# Reading a lysozyme–minibinder interface through its side chains

The target is a lysozyme from Burkholderiaceae, possibly a single domain of the full protein: MHLSWWRQLDEVRQRVIANMCFNMGIDKLLGFAHMLAALKLHNFAVAAAEMKNSKWFGQVGDRAVRLCSAMSTGVMPVAAGVA

The starting design is a 91-residue minibinder: MAHLSEDEINAVVEAALAEFRRQIPNQRFERPADALLQAVQSVPLGRMLSGIRRNGRRLRYDDVSQDDKNRIVDLVFDRFYREQRRALAAR

Predicted structure:
């Protein structure tokens, strides 16, 4: 298992990072070095900012906006089909 | 850019869920998101999409529309998360 510290995150941020991992694959996700460093320190505002400053953000569109909001706020948006 | 049929989308979703289940056979996680984290590290969307063939060739990640990719991700995550939540509640 890569990034074992992911288990120390709250459930919302775990779901966000898992969503990104499925979309781009673990190797590309590990390339988000600044975002991951911020996330490891629970600096969620910086992690969200790094997500917005990426090609992924422009390519994914509305889902990326919802994931950035969830990263910064800790609340999953209803429109993302959260159960 | 390729747009997927409803049947193709459903096939990819089912394949991804089957693979996610294979990655967590013992279900030892206290939270559904832990199960998601375990499963996704070995199950990239691109590999699941390559199970679809068009004109005798496997689809590539970049060939599929972003709307279809988003829809597949949402369906897989919603269903898997609910599935894990139900499994934990039944214990």
């Amino acid at each position: 298992m890569h990034l074992s510290w992911w288990r120390q995150l709250d459930e919302v941020r775990q779901r966000v990072i898992a969503n990104m991992c499925f979309n781009m694959g673990i190797d590309k996700l590990l390339g988000f070095a600044h975002m991951l460093a911020a996330l490891k320190l629970h600096n969620f505002a910086v992690a969200a900012a790094e997500m917005k400053n990426s090609k992924w953000f422009g390519q994914v569109g509305d889902r990326a906006v919802r994931l950035c909001s969830a990263m910064s706020t800790g609340v999953m948006p209803v429109a993302a089909g959260v159960a | 850019m390729a747009h997927l049929s409803e049947d193709e989308i459903n096939a990819v979703v089912e394949a991804a869920l089957a693979e996610f289940r294979r990655q967590i056979p013992n279900q030892r996680f206290e939270r559904p998101a832990d199960a998601l984290l375990q499963a996704v590290q070995s199950v990239p969307l691109g590999r699941m999409l390559s199970g679809i063939r068009r004109n005798g060739r496997r689809l590539r990640y970049d060939d599929v529309s972003q709307d279809d990719k988003n829809r597949i991700v949402d369906l897989v995550f919603d269903r898997f998360y609910r599935e894990q939540r139900r499994a934990l509640a039944a214990r």

The site is mostly helical. Binder helix 2 lies against target W6, Q14 and A18, helix 4 runs past target R15, V60, R63 and R66, and side chains from across the binder gather around target F22. All structures and binding effects here are computed estimates, untested by experiment.

## 1. What do Y81→F and R85→Q do to helix 4?

Binder Y81 rests against target R15 and hydrogen-bonds to E11, while binder R85 has no steady partner. Predicted binding is essentially unchanged, and neither change is kept. F81 still meets R15, and Q85 only grazes target A83. The tyrosine's hydrogen bond appears dispensable.

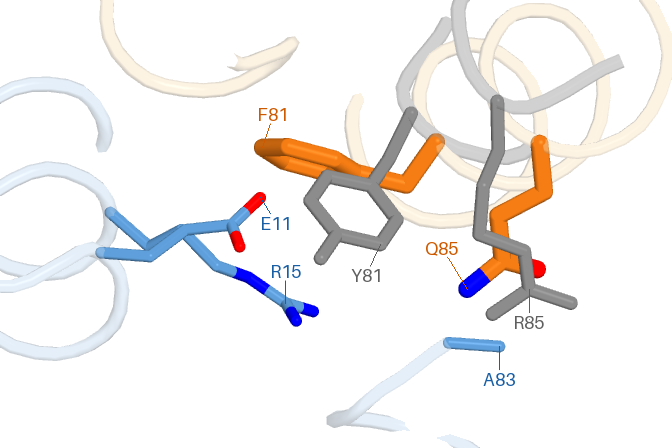
Y81→F and R85→Q near target E11, R15 and A83, with old side chains in gray, new ones in orange and target residues in blue. Each close-up shows one of several predicted models, with close polar atoms joined by dashes; some don't hold up in repeat predictions, and the text doesn't count them.

## 2. How does the binder respond to L37→A and L45→R?

Binder L37, in helix 2, touches target W6, Q14 and A18. L45, in helix 3, leans on target F22 and shares a backbone-to-backbone hydrogen bond with it.

The modelled interaction gets much weaker. A37 reaches only W6. R45 still touches F22 and bonds to the target backbone at F22 and N23, but the backbone-to-backbone link disappears, as does binder Y61's bond to N23. Lost hydrophobic packing is a plausible cause, though either change could be responsible.

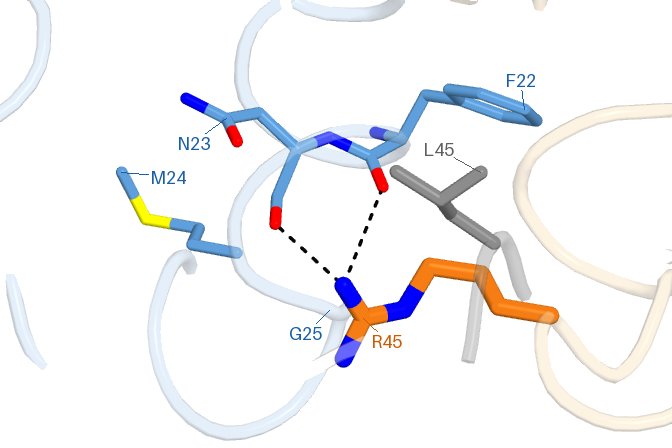
L45→R beside target F22, N23, M24 and G25, with the old binder laid onto the new pose.

## 3. What happens with Y61→W and N70→S?

Y61, in a binder loop, hydrogen-bonds to target N23. N70, in helix 4, bonds to target R63 and the backbone of V60.

Predicted binding is sharply reduced. W61 finds the backbone of N23, but S70 hardly reaches either partner, and binder L45 loses its backbone bond to target F22. These polar contacts probably depend on precise reach and geometry, although the two changes cannot be judged separately.

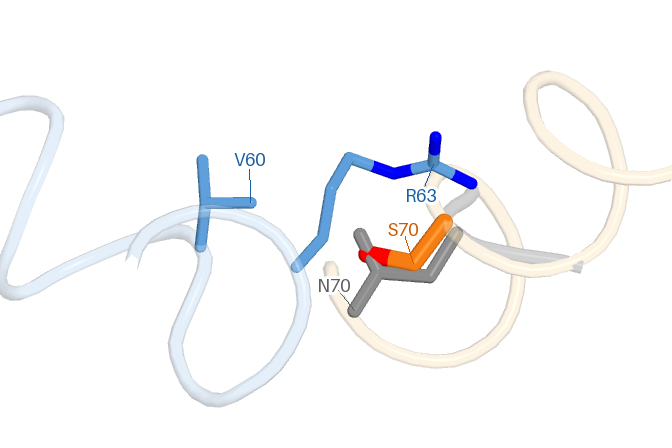
N70→S beside target V60 and R63.

## 4. What does R31→Y do in the loop before helix 2?

Binder R31 lies against target E11 and hydrogen-bonds to Q14 and the backbone of R7 and L9. The change makes little difference to predicted binding and is not kept. Y31 retains only the E11 contact, and binder D34 also loses its bond to Q14. The contacts do not explain why this costs so little.

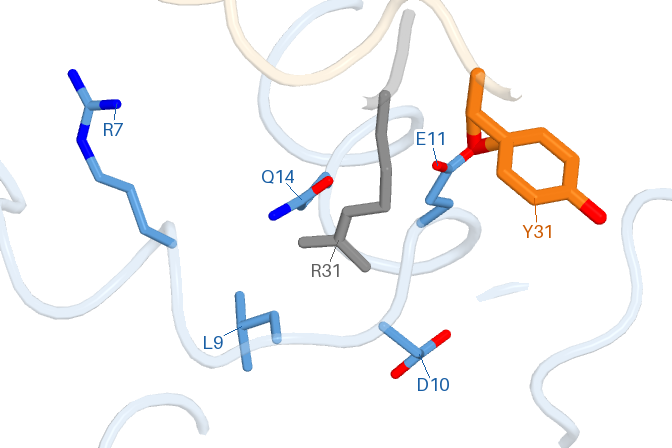
R31→Y among target R7, L9, D10, E11 and Q14.

## 5. How does V73→I fit in helix 4?

Binder V73 sits against target F22 and R63. With isoleucine there, the modelled interaction gets stronger, making this the best design so far. I73 keeps both neighbors and also reaches target N23. Isoleucine branches close to the backbone as valine does, and its extra carbon probably fills spare room without disturbing the fit.

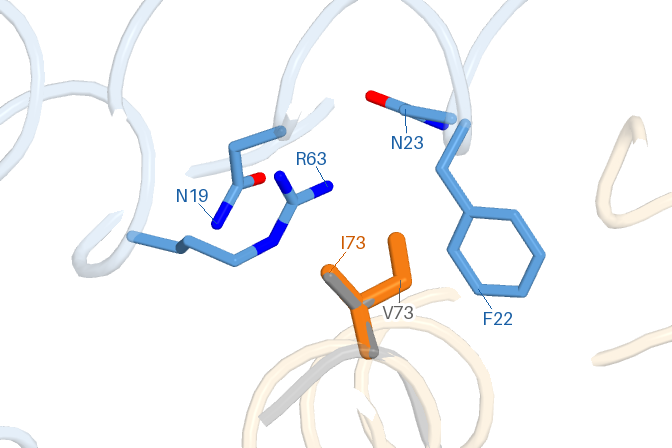
V73→I beside target N19, F22, N23 and R63.

## 6. What comes of F77→L, one turn along?

Binder F77 covers target A18, N19 and F22. Predicted binding stays about level, so F77 remains. Leucine holds N19 and F22 but loses A18, and binder A16 slips away from F22. A smaller hydrophobic side chain seems sufficient here.

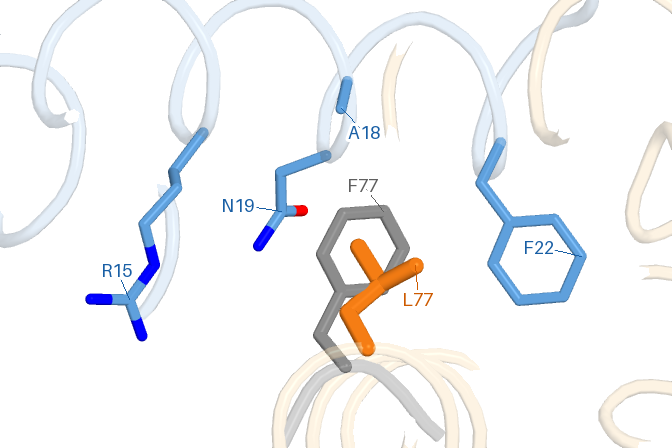
F77→L near target R15, A18, N19 and F22.

## 7. What does A33→G do to helix 2?

The methyl group of binder A33 rests against target E11 and Q14. Removing it leaves the modelled interaction much as it was, and the alanine stays. G33 only skims those residues, suggesting that this small contact contributes little.

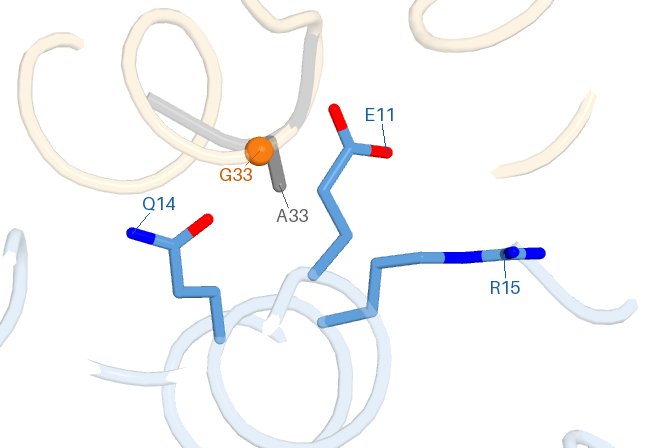
A33→G next to target E11, Q14 and R15.

## 8. Does R82→K make a difference?

Binder R82, late in helix 4, has no lasting contact with the target. Predicted binding is about the same, and the change is set aside. Lysine finds no partner either, and it preserves the positive charge, so the target probably sees little difference.

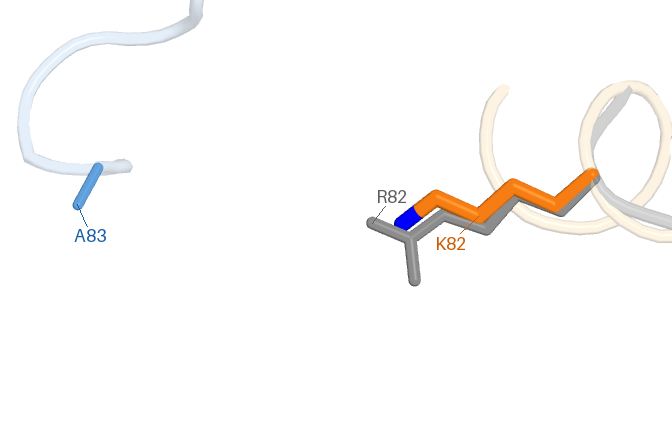
R82→K with target A83.

## 9. What follows from V43→I?

V43, in a binder loop, just brushes target F22. The modelled interaction holds steady, and valine is retained. I43 makes no firmer contact. Binder M48 comes onto F22 as A16 and V76 leave it, and Y61 loses a bond to the backbone of target N23. The packing seems to be reshuffled without a net gain.

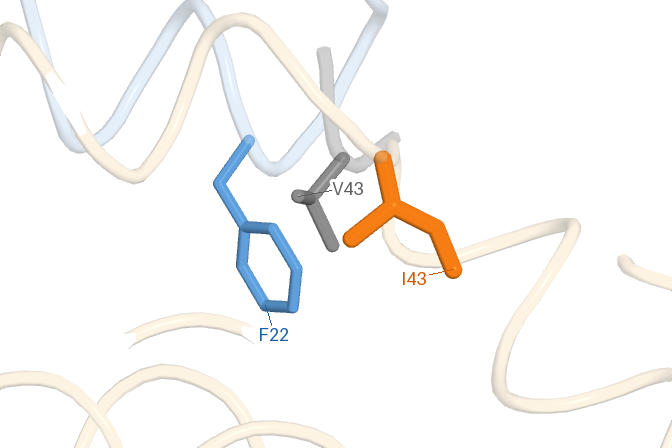
V43→I beside target F22.

## 10. And V76→I?

Binder V76, in helix 4, also touches target F22. Isoleucine brings no real change in predicted binding and is not carried forward. I76 meets the same ring, while binder M48 gains contact with it and A16 loses contact. Unlike at position 73, the added carbon reaches no new target residue, which may explain the difference.

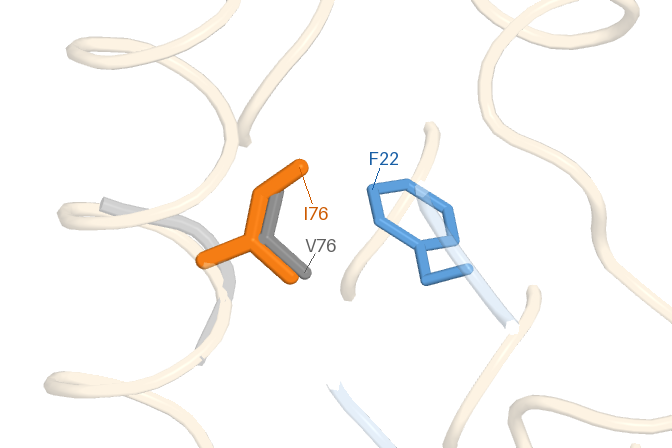
V76→I beside target F22.

## 11. How do Y61→F and I73→L work together?

In the best design so far, binder Y61 bonds to both the side chain and backbone of target N23, and I73 touches target F22, N23 and R63.

The modelled interaction becomes far weaker. F61, lacking a hydroxyl, scarcely meets N23. L73 keeps the same neighbors, but binder N70 loses its bond to R63, which now pairs with binder D74. The missing hydroxyl is a likely culprit, though leucine's different shape may also matter.

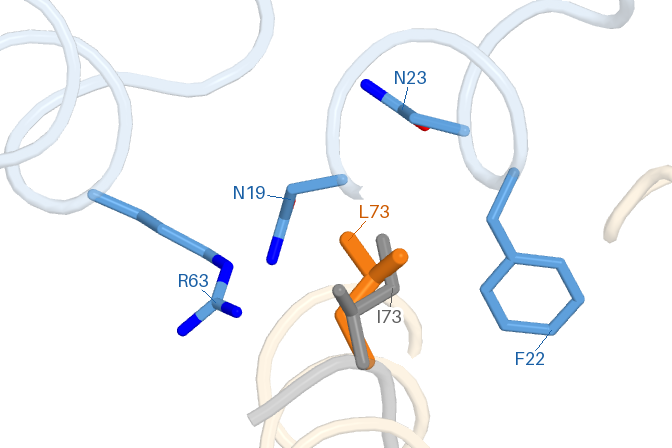
I73→L among target N19, F22, N23 and R63.

## 12. What is the effect of D74→L and Y81→R?

Binder D74 forms a salt bridge with target R66, and binder Y81 lies against target R15.

Predicted binding falls steeply. The modelled placement of the binder is too uncertain for new contacts to be read. Removing an acid beside R66 and adding a positive charge near R15 could each be unfavorable on this arginine-rich surface.

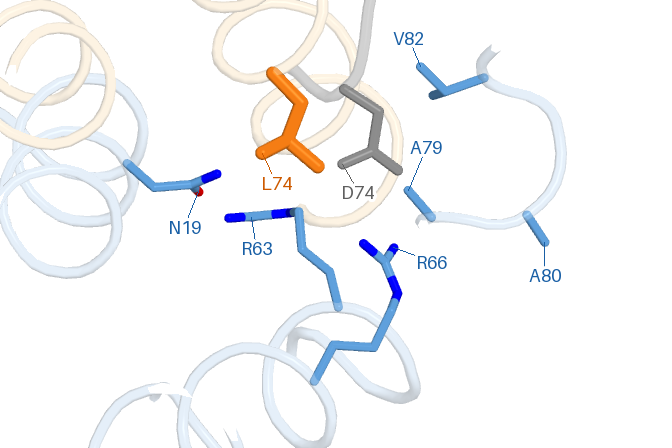
D74→L near target N19, R63, R66, A79, A80 and V82, with the variant laid onto the earlier design's pose.

## 13. What about V40→W with I73→V?

Binder V40, in helix 2, touches target A18, C21 and F22. I73 contacts target F22, N23 and R63.

This design is predicted to bind much more weakly. W40 reaches target L3, W6, I17, C21, I26 and L29, but binder L37 loses target Q14 and A18, and binder A33 loses E11. The bulky ring probably displaces helix 2. V73 also gives up N23, undoing the earlier gain, so tryptophan cannot take all the blame.

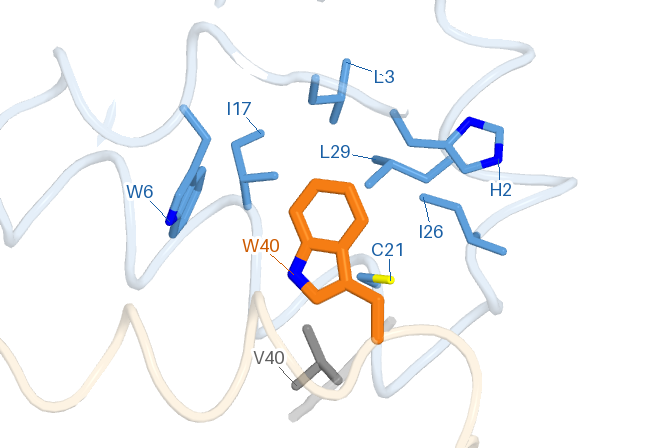
V40→W among target H2, L3, W6, I17, C21, I26 and L29.

## 14. What do P25→K and R82→E bring?

Neither binder P25, in a loop, nor R82 touches the target consistently. Predicted binding is improved, and this becomes the best design so far. The new residues have no steady partners either, so contacts do not explain the gain. Altered loop flexibility or longer-range charge effects are possibilities, and neither change can be credited alone.

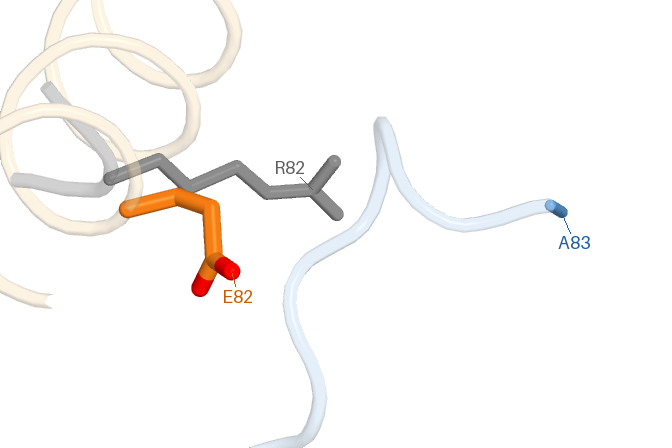
R82→E with target A83.

## 15. How does helix 2 take L36→D and L37→Y?

Binder L36 lies against target R15 and A18, and L37 against target W6, Q14 and A18.

The modelled interaction weakens greatly. D36 makes only glancing contact, despite the positive R15 nearby. Y37 turns toward target M1, L3 and W6 and bonds to the backbone of H2. Binder D34 gains a salt bridge to target R7, but neither leucine's hold on A18 survives. Losing that nonpolar cover probably outweighs the new contacts.

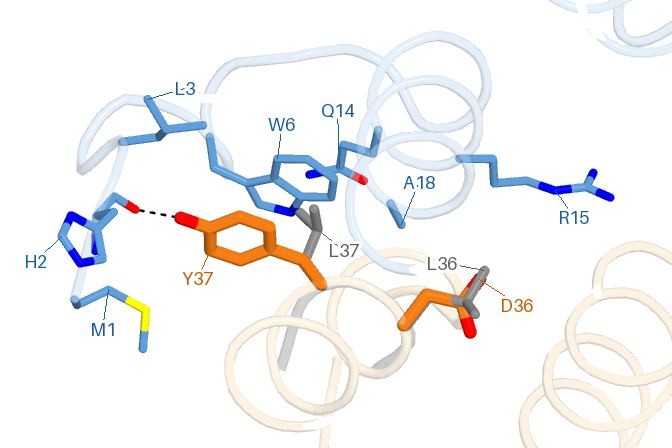
L36→D and L37→Y near target M1, H2, L3, W6, Q14, R15 and A18.

## 16. Where do V40→A and D78→A lead?

Binder V40 touches target A18, C21 and F22. Binder D78, in helix 4, meets target A79 and bonds to the backbone of A80 and G81.

The modelled interaction gets stronger, and both changes join the best design so far. A40 touches only A18, and A78 just grazes target V82. The shorter contact list does not account for the improvement. Smaller side chains may let the helices settle better, or losing the aspartate may avoid partly burying a charge.

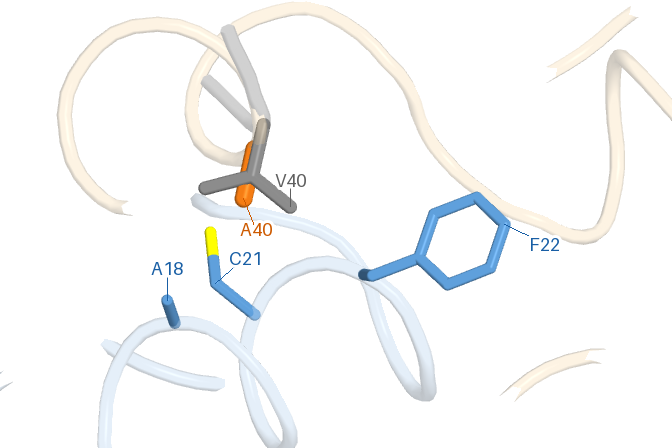
V40→A beside target A18, C21 and F22.

## 17. What happens with P32→R and A78→L?

Binder P32, at the start of helix 2, lightly touches target E11, and A78 does the same with target V82.

Predicted binding is reduced, and the pair is dropped. L78 sits more firmly against V82, while R32 finds no steady partner. Binder A33 and D34 gain contacts with target W6 and R7, respectively, as binder R31 loses R7, L9 and E11. Replacing proline may shift the helix's start, but R31→Y shed backbone bonds at little cost, so the cause remains uncertain.

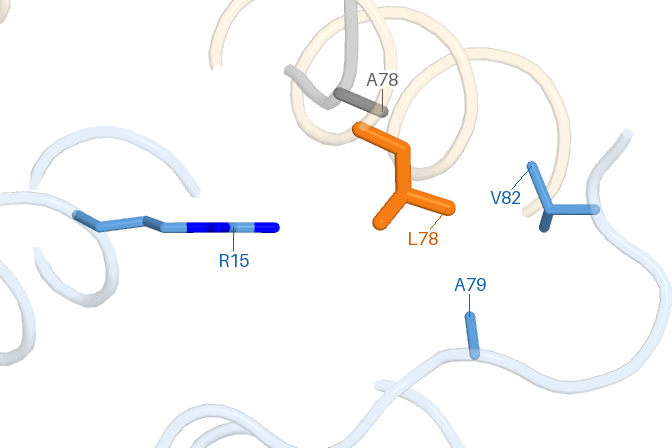
A78→L near target R15, A79 and V82.

## The best design and what the target wants

The best design overall comes from step 16 and carries P25→K, V40→A, V73→I, D78→A and R82→E: MAHLSEDEINAVVEAALAEFRRQIKNQRFERPADALLQAAQSVPLGRMLSGIRRNGRRLRYDDVSQDDKNRIIDLVFARFYEEQRRALAAR

Its predicted binding is much stronger than that of the start, and its interface is modelled with confidence.

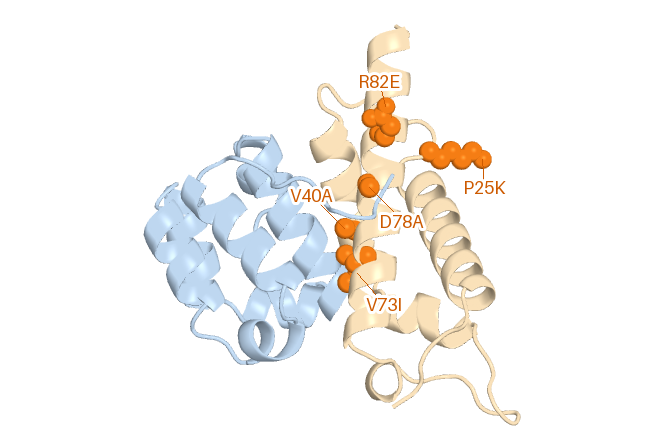
The whole final complex, with the target in pale blue, the binder in pale orange and side chains that differ from the start as orange spheres.

The predictions favor a hydrophobic core over target F22 and A18. Isoleucine at binder position 73 is the one gain traced to a single change. Leucines at 36, 37 and 45 look worth keeping, although they were only changed in pairs. Binder positions 43, 76 and 77 accept the similar hydrophobic residues tried, and alanine at 40 and 78 works well as a combination.

Beside that core, the models favor well-placed polar partners: binder Y61 for target N23, N70 for target R63 and the V60 backbone, and D74 for target R66. This evidence also comes from paired changes. Binder positions 31 and 33 are more forgiving, and 81 accepts either tyrosine or phenylalanine.

The predictions argue against tryptophan at 40, charged residues in place of the core leucines, and added positive charge facing the target's arginines. They also give little reason to chase extra contacts, since new ones can come at the expense of the fit around them.